Side-chain changes in a minibinder for chorismate mutase

The target was chorismate mutase, with the sequence: MKAPSQCRSMTELRQGIDALDRQIVALLRQRQDYIDRAIQLKPAEGLPARIDARVSEVIANVRASALARGLDPDLAASLWRSLIEWSIAREQAELGAGEAGTAAAEPPAIPFPGRPEA

The starting binder was: SLEERELRESAYRLRENFIEAAEEIREDGSVRLAKQLLEILRDTVGEYQYLARGSAENRQLVKDIAEELFGRIRGVLAEVEARNAQ

Structure prediction before any mutation:
Amino acid sequence: MKAPSQCRSMTELRQGIDALDRQIVALLRQRQDYIDRAIQLKPAEGLPARIDARVSEVIANVRASALARGLDPDLAASLWRSLIEWSIAREQAELGAGEAGTAAAEPPAIPFPGRPEA
Amino acid sequence: SLEERELRESAYRLRENFIEAAEEIREDGSVRLAKQLLEILRDTVGEYQYLARGSAENRQLVKDIAEELFGRIRGVLAEVEARNAQ
């Protein structure tokens, strides 16, 4: 993948962007796995899907990190707001579907799309 | 309460994260970045103050952390301004 300053055509530039987007998707998939694990851990700790202090903290962290690394902090806030709200909705759907009072002795495994469970 | 405990733990993590960001900006030397970090901190403190409104202990904690962080980042700004003025 060529550095931006080394791209000589839009074809080369788009190849670079597309490669980065694949890496971003892979990292977002890893982030999704932690959200799915949180669905199992939050009931055991009595935590709800939405924790407003944590939402504020994550947004502040990504704005500050973006600023220090030369990414637009407003862009980072917008992206992470979407990720957070999607994550909360995913957690609420699973926690509501699993009933209130999930004091299970062992958290269940949560299957991912395209991976059937035996 | 659970919300009060979560807010306290979050405020301490926030403190550490802003300290780290301030040090990165100090090393970078940009006045613009230091000023923008102060704006981000101001917005964030406003949110924490609202969340802490139901607990005198948490209001005091947020106030103490905010004063420390504003002081640190204003200090970074002053240092960077002095270096850039030569």
């Amino acid at each position: 993948m060529k550095a931006p300053s080394q791209c000589r055509s839009m074809t080369e530039l788009r190849q670079g962007i597309d490669a980065l987007d694949r890496q971003i998707v892979a990292l977002l998939r890893q982030r999704q796995d932690y959200i799915d694990r949180a669905i199992q851990l939050k009931p055991a700790e009595g935590l709800p899907a939405r924790i407003d202090a944590r939402v504020s903290e994550v947004i502040a962290n990504v704005r500050a990190s973006a600023l220090a690394r030369g990414l637009d902090p407003d862009l980072a806030a917008s992206l992470w707001r979407s990720l957070i709200e999607w994550s909360i909705a995913r957690e609420q759907a699973e926690l509501g579907a699993g009933e209130a009072g999930t004091a299970a002795a062992e958290p269940p495994a949560i299957p991912f799309p395209g991976r059937p469970e035996a | 309460s659970l919300e009060e405990r979560e807010l306290r733990e979050s405020a301490y993590r926030l403190r550490e994260n802003f300290i780290e960001a301030a040090e990165e900006i100090r090393e970078d030397g940009s006045v613009r970045l230091a000023k923008q970090l102060l704006e981000i901190l101001r917005d964030t403190v406003g949110e924490y103050q609202y969340l802490a409104r139901g607990s005198a202990e948490n209001r005091q904690l947020v106030k103490d952390i905010a004063e420390e962080l504003f002081g640190r980042i204003r200090g970074v700004l002053a240092e960077v301004e002095a270096r850039n003025a030569q």

All structures and outcomes described here were computed predictions, and binding was never measured.

Round 1 made the change I25->V in the binder's first helix, where the isoleucine only grazed target L67. The modelled interaction stayed about the same. Valine, one carbon smaller, had no lasting contact with the target, which suggested that this marginal touch had contributed little. The starting design remained the running best.

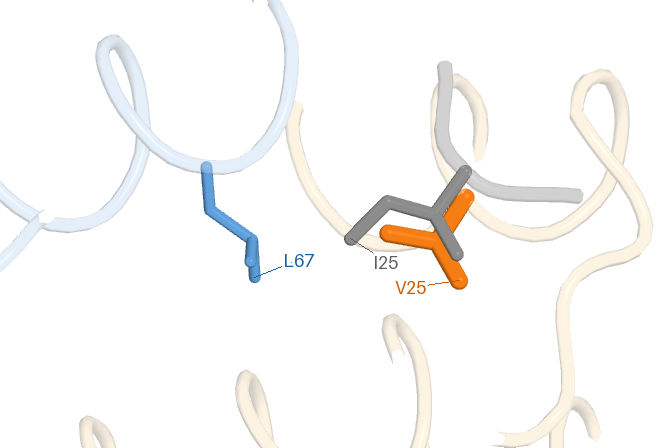
Binder I25->V beside target L67, with the old side chain in gray, the new one in orange and the target residue in blue. The close-ups each come from a single predicted structure, whose polar contacts are dashed; the text follows the consensus of the predictions, so the two can differ.

Round 2 tried L37->W in the binder's second helix, where the leucine rested against target A64 and L67. The modelled interaction got weaker, and leucine was kept. Tryptophan reached the same residues, but binder N17 and E24 lost their packing against target N61 and A68, respectively. The large ring probably propped the neighboring binder helix away from the surface.

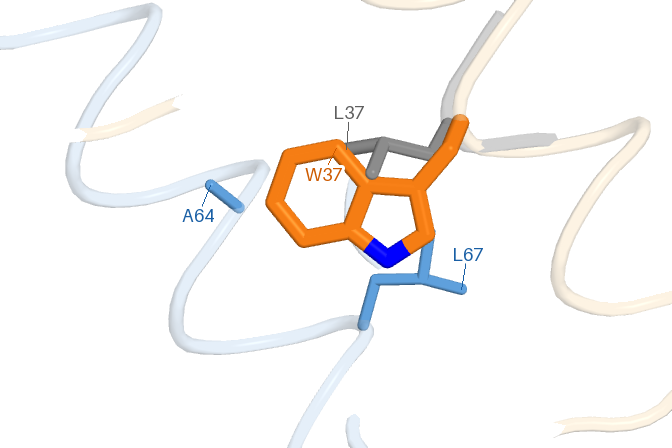
Binder L37->W with target A64 and L67.

Round 3 combined E6->V, N17->E and I40->M. On the first helix, binder E6 lay against target L47 and I51, while N17 touched and hydrogen-bonded to target N61. On the second, I40 sat against target R63, L67 and P73. Together the changes weakened the modelled interaction, and none was kept.

V6 only brushed its former partners, and E17 touched target N61 without the hydrogen bond. M40 kept the isoleucine's contacts, but the salt bridge from binder D43 to target R63 disappeared. Gains elsewhere, including a salt bridge from binder E20 to target R69, apparently did not compensate. The cost could not be assigned to any single change.

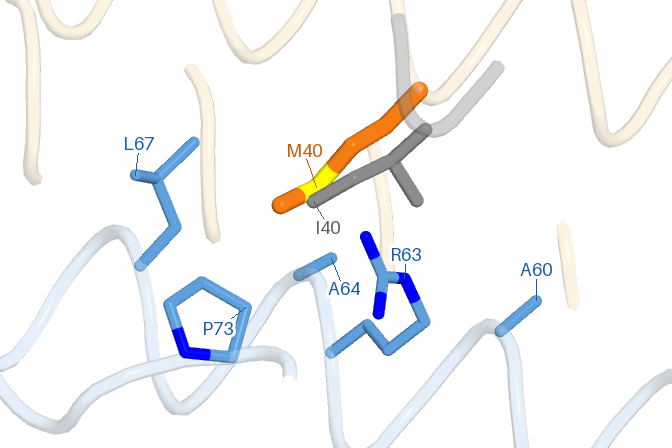
Binder I40->M among target A60, R63, A64, L67 and P73.

In round 4, L7->I, R13->Y and I25->L were made together on the first helix. Binder L7 touched target A53, and I25 grazed target L67. Binder R13 lay against target E57 and formed a salt bridge with it, although the target's positively charged R54 was also close. The modelled interaction came out weaker, leaving the running best in place. The variant could not be placed reliably on the target, so no new contacts could explain the result. Tyrosine cannot form the arginine's salt bridge, but either of the other changes might also have mattered.

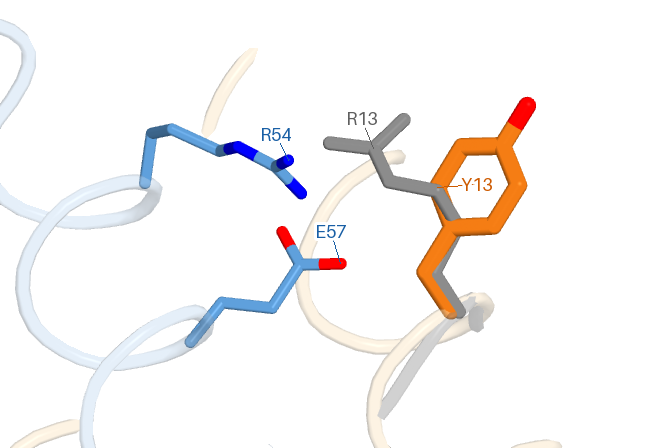
Binder R13->Y near target R54 and E57, with the variant superimposed on the earlier design's pose.

Round 5 made L33->K on the second helix, replacing a leucine that leaned on target L67. This strengthened the modelled interaction, and the variant became the running best. Lysine still lay against target L67 and added a hydrogen bond to the backbone of target A68. Nearby, binder A21 settled against target A64, and I25 against target A68. Lysine probably suited this spot because its carbon chain could preserve the nonpolar contact while its amino group reached a backbone carbonyl.

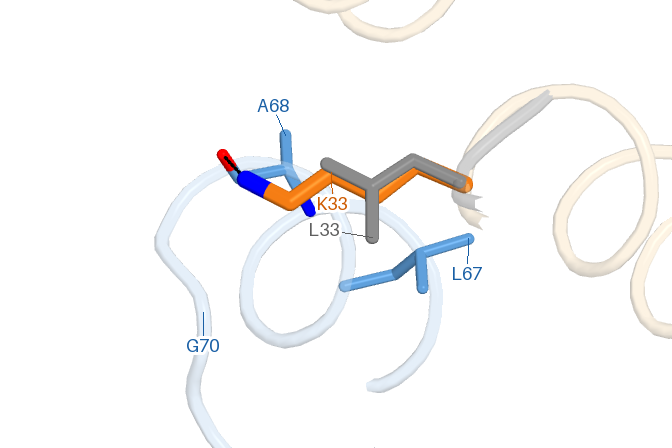
Binder L33->K with target L67, A68 and G70, with the old binder superimposed on the new pose.

Round 6 applied I40->T to the design carrying K33, at the isoleucine that touched target R63, L67 and P73. The modelled interaction became much weaker, and the change was dropped. Threonine reached only target R63, and binder D43 lost its salt bridge to that arginine, although binder F18 gained contact with target A64. The smaller, more polar side chain likely left the nonpolar surface of target L67 and P73 poorly covered.

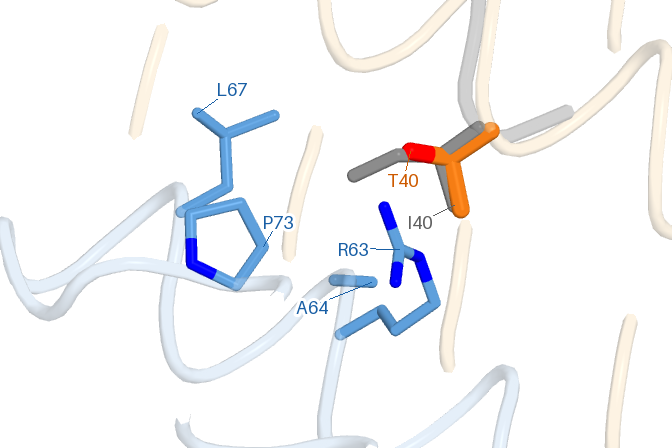
Binder I40->T with target R63, A64, L67 and P73.

Round 7 tested S10->T on the first helix. The serine touched target A53 and hydrogen-bonded both to its backbone and to target E57. The modelled interaction was essentially unchanged, so serine stayed. Threonine lay against target A53, R54 and E57 without those hydrogen bonds. Binder Y48 picked up a bond to the backbone of target A53, and binder L14 met target E57, while binder L7, N17 and A21 lost packing. The gains and losses seemed to cancel.

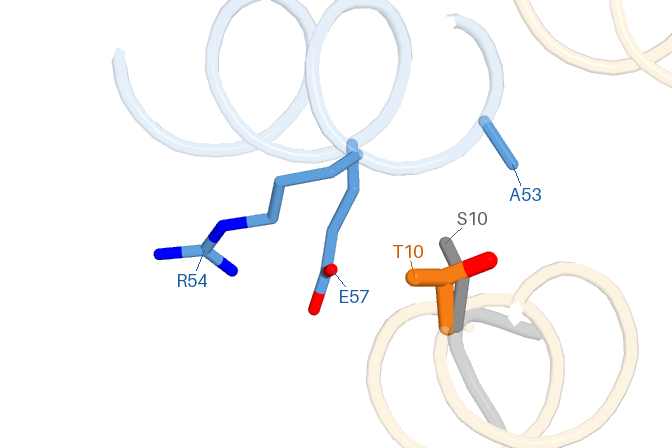
Binder S10->T with target A53, R54 and E57.

Round 8 made Y50->L on the second helix, where the tyrosine had no persistent contact with the target. The strength of the modelled interaction hardly moved, and the running best was retained. Leucine did not engage the target either, consistent with a position outside the working interface.

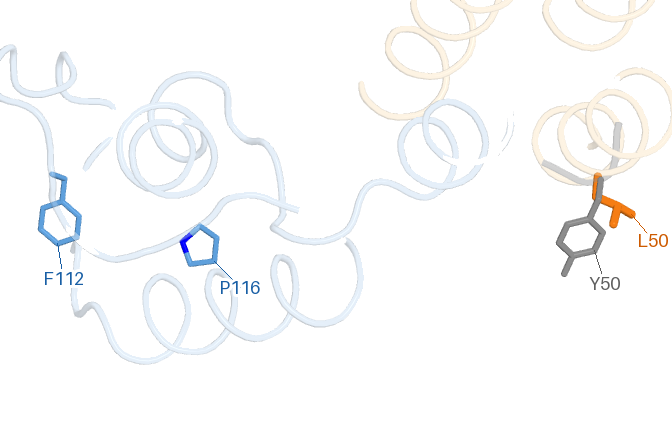
Binder Y50->L with target F112 and P116.

Round 9 tried L37->V, again at the leucine lying against target A64 and L67. The result was a weaker modelled interaction, and L37 stayed. Valine scarcely reached target L67, and binder N17, A21 and E24 lost their packing on target N61, A64 and A68, respectively. Since both tryptophan and valine had disturbed the neighboring helix, leucine's size and shape probably let the two helices seat together.

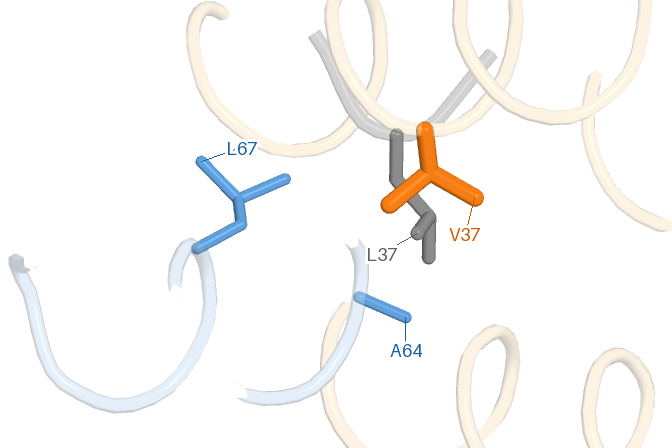
Binder L37->V with target A64 and L67.

Round 10 brought together L7->N, S10->L and I25->Q. Binder L7 and S10 both touched target A53, with the serine hydrogen-bonding to that residue's backbone and to target E57. Binder I25 by now rested on target L67 and A68. The modelled interaction weakened sharply, and the changes were discarded. No dependable arrangement of the complex emerged, leaving the cause uncertain. Polar amides at nonpolar contacts and a bulky leucine in the serine's place were both plausible liabilities.

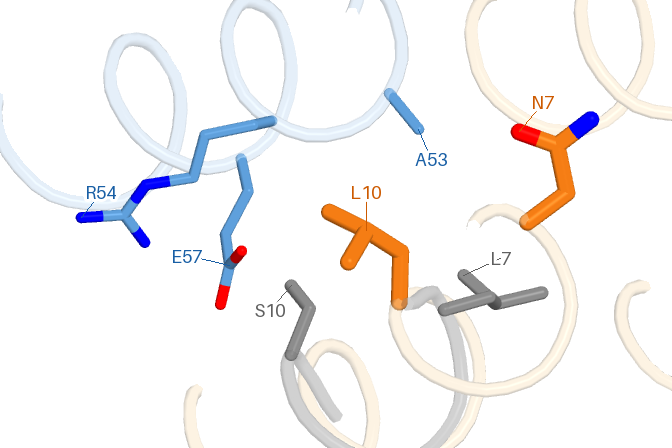
Binder S10->L and L7->N near target A53, R54 and E57.

Round 11 made L14->V on the first helix, where the leucine only skimmed target E57, A60 and N61. The modelled interaction grew stronger, and V14 joined K33 in the running best. Valine packed against target E57, as did binder S10, and binder N17 gained hydrogen bonds to target S65 and the backbone of target N61. The shorter side chain may have let the helix sit more snugly, with much of the benefit arising through its neighbors.

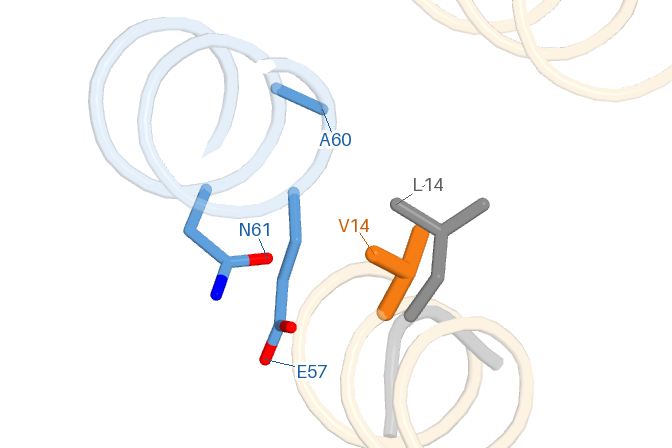
Binder L14->V with target E57, A60 and N61.

Round 12 combined Q36->L, E47->R and Y48->F on the second helix. Binder Q36 lay against target L67, E47 hydrogen-bonded to target S56, and Y48 at this stage hydrogen-bonded to the backbone of target A53. A stronger modelled interaction resulted, and all three changes were carried forward.

L36 stayed on target L67, R47 lay against target S56 and the target loop residues I110 and F112, and F48 rested on target S56 and E57. Binder F18 gained contact with target A60. The old hydrogen bonds at positions 47 and 48 were gone, as were those from binder S10 to the target A53 backbone and from binder N17 to the target N61 side chain. Better packing plausibly outweighed these losses, but this round alone could not apportion the credit.

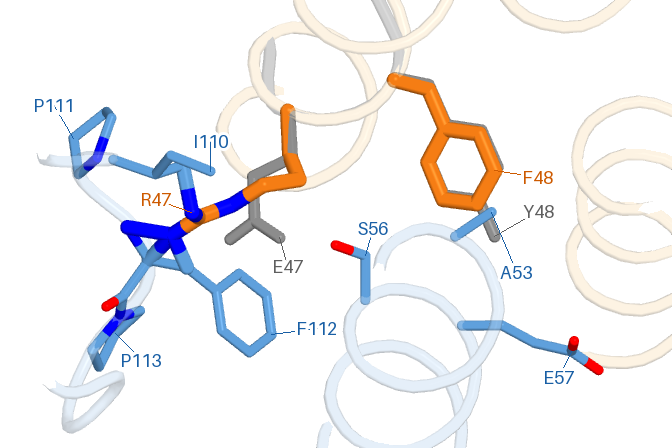
Binder Y48->F and E47->R near target A53, S56, E57, I110 and F112, with the old binder superimposed on the new pose.

Round 13 tested N17->M. The asparagine touched target N61 and hydrogen-bonded to its backbone and to target S65. With methionine the modelled interaction was weaker, so N17 was retained. The new side chain still touched target N61 but made neither bond. This polar patch appeared to favor an amide, which can both donate and accept hydrogen bonds. The bond lost with glutamate in round 3 fitted that reading.

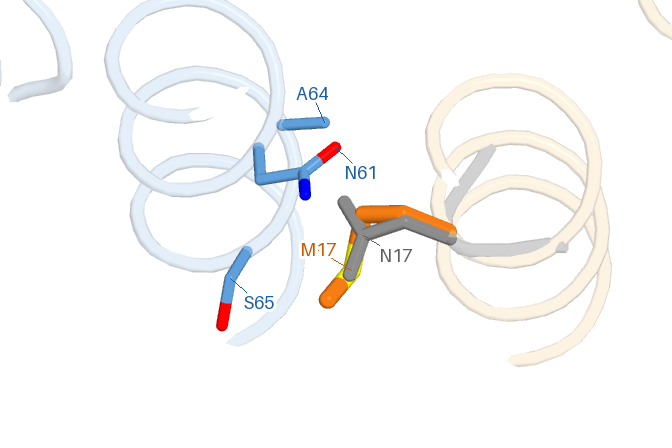
Binder N17->M with target N61, A64 and S65.

Round 14 made E6->Y, S10->R and I40->D. Binder E6 lay against target L47 and I51, S10 touched target A53 and E57 and hydrogen-bonded to the latter, and I40 covered target R63, L67 and P73. The modelled interaction was far weaker, and the running best stood. The binder's placement was too uncertain to give contacts. A charged aspartate on a largely nonpolar patch was a reasonable suspect after round 6, though crowding by the larger residues at positions 6 and 10 could also have contributed.

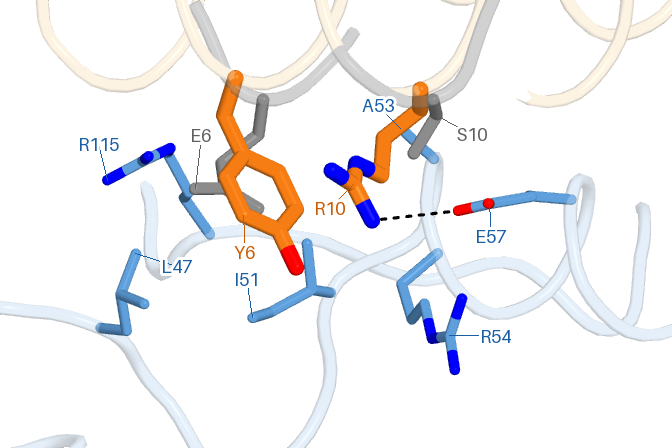
Binder S10->R and E6->Y near target L47, I51, A53, R54 and E57.

Round 15 tried I40->K alone, replacing the isoleucine seated on target R63, L67 and P73. This greatly weakened the modelled interaction, and isoleucine was kept. Lysine held on to target P73 and formed a salt bridge with target D74, but left target R63 and L67. Binder D43 lost its bridge to target R63, binder R47 came close to that like charge, and binder I25 lost contact with target L67. The new charge pair apparently could not make up for the disrupted packing and charges around it.

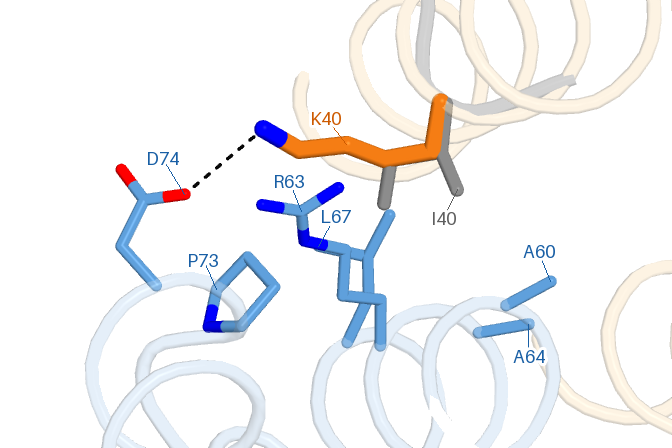
Binder I40->K with target R63, L67, P73 and D74.

Round 16 made F48->Y, restoring the original tyrosine where phenylalanine lay against target S56 and E57. The modelled interaction lost strength, so F48 remained. Tyrosine touched only target S56, and binder F18 lost contact with target A60, although binder S10 regained its hydrogen bond to the target A53 backbone. The added hydroxyl probably kept the ring from lying as well on the helix. This reversal isolated one change from round 12 and supported a contribution from F48, while leaving those of L36 and R47 unresolved.

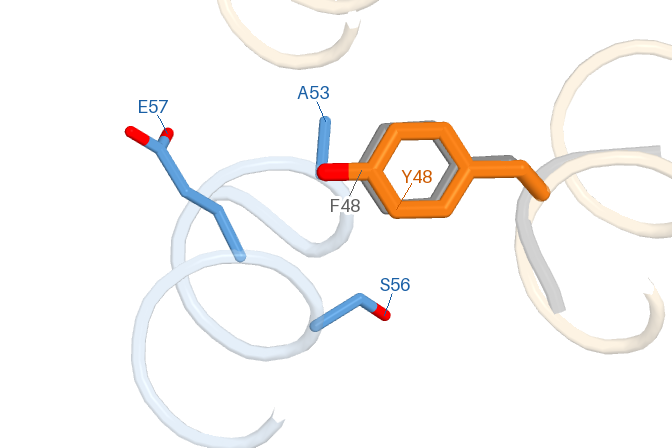
Binder F48->Y with target A53, S56 and E57.

The best design overall was the one from round 12, carrying L14->V, L33->K, Q36->L, E47->R and Y48->F. Its modelled interaction was far stronger than that of the starting binder, and its interface was predicted with confidence.

Its sequence was: SLEERELRESAYRVRENFIEAAEEIREDGSVRKAKLLLEILRDTVGRFQYLARGSAENRQLVKDIAEELFGRIRGVLAEVEARNAQ

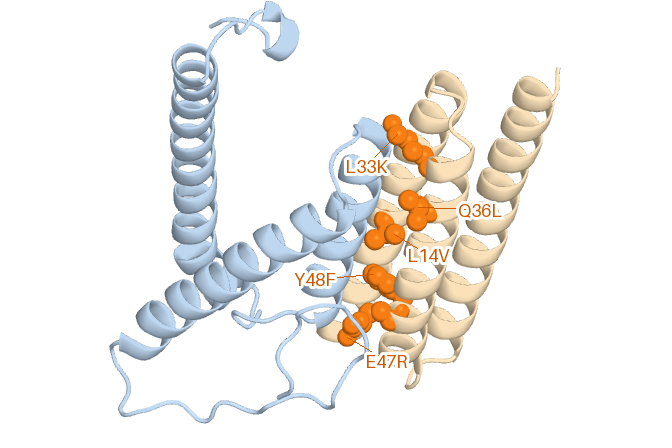
The whole final complex, with the target in pale blue, the binder in pale orange and the side chains that differ from the start as orange spheres.

Against this target, the predictions favored two binder helices fitted closely to the helical surface running from target A53 to A68. They preferred medium-sized nonpolar side chains around target L67, with leucine at binder position 37 and isoleucine at 40. Position 40 was especially sensitive, and threonine or lysine there also cost the neighboring salt bridge from binder D43 to target R63. Near target E57, the predictions preferred valine to leucine at binder position 14, and phenylalanine to tyrosine at 48.

Polar groups were favored where they had partners within reach: asparagine at binder position 17 for target N61 and S65, and lysine at 33 for the backbone of target A68. Position 10 accepted either serine or threonine. Binder R13, L36 and R47 also contacted the target in the best design, but none was tested alone. The predictions argued against enlarging or shortening L37, putting a polar or charged residue at 40, or removing the amide at 17. Less certainly, because other changes came with them, they also disfavored bulky side chains at position 10.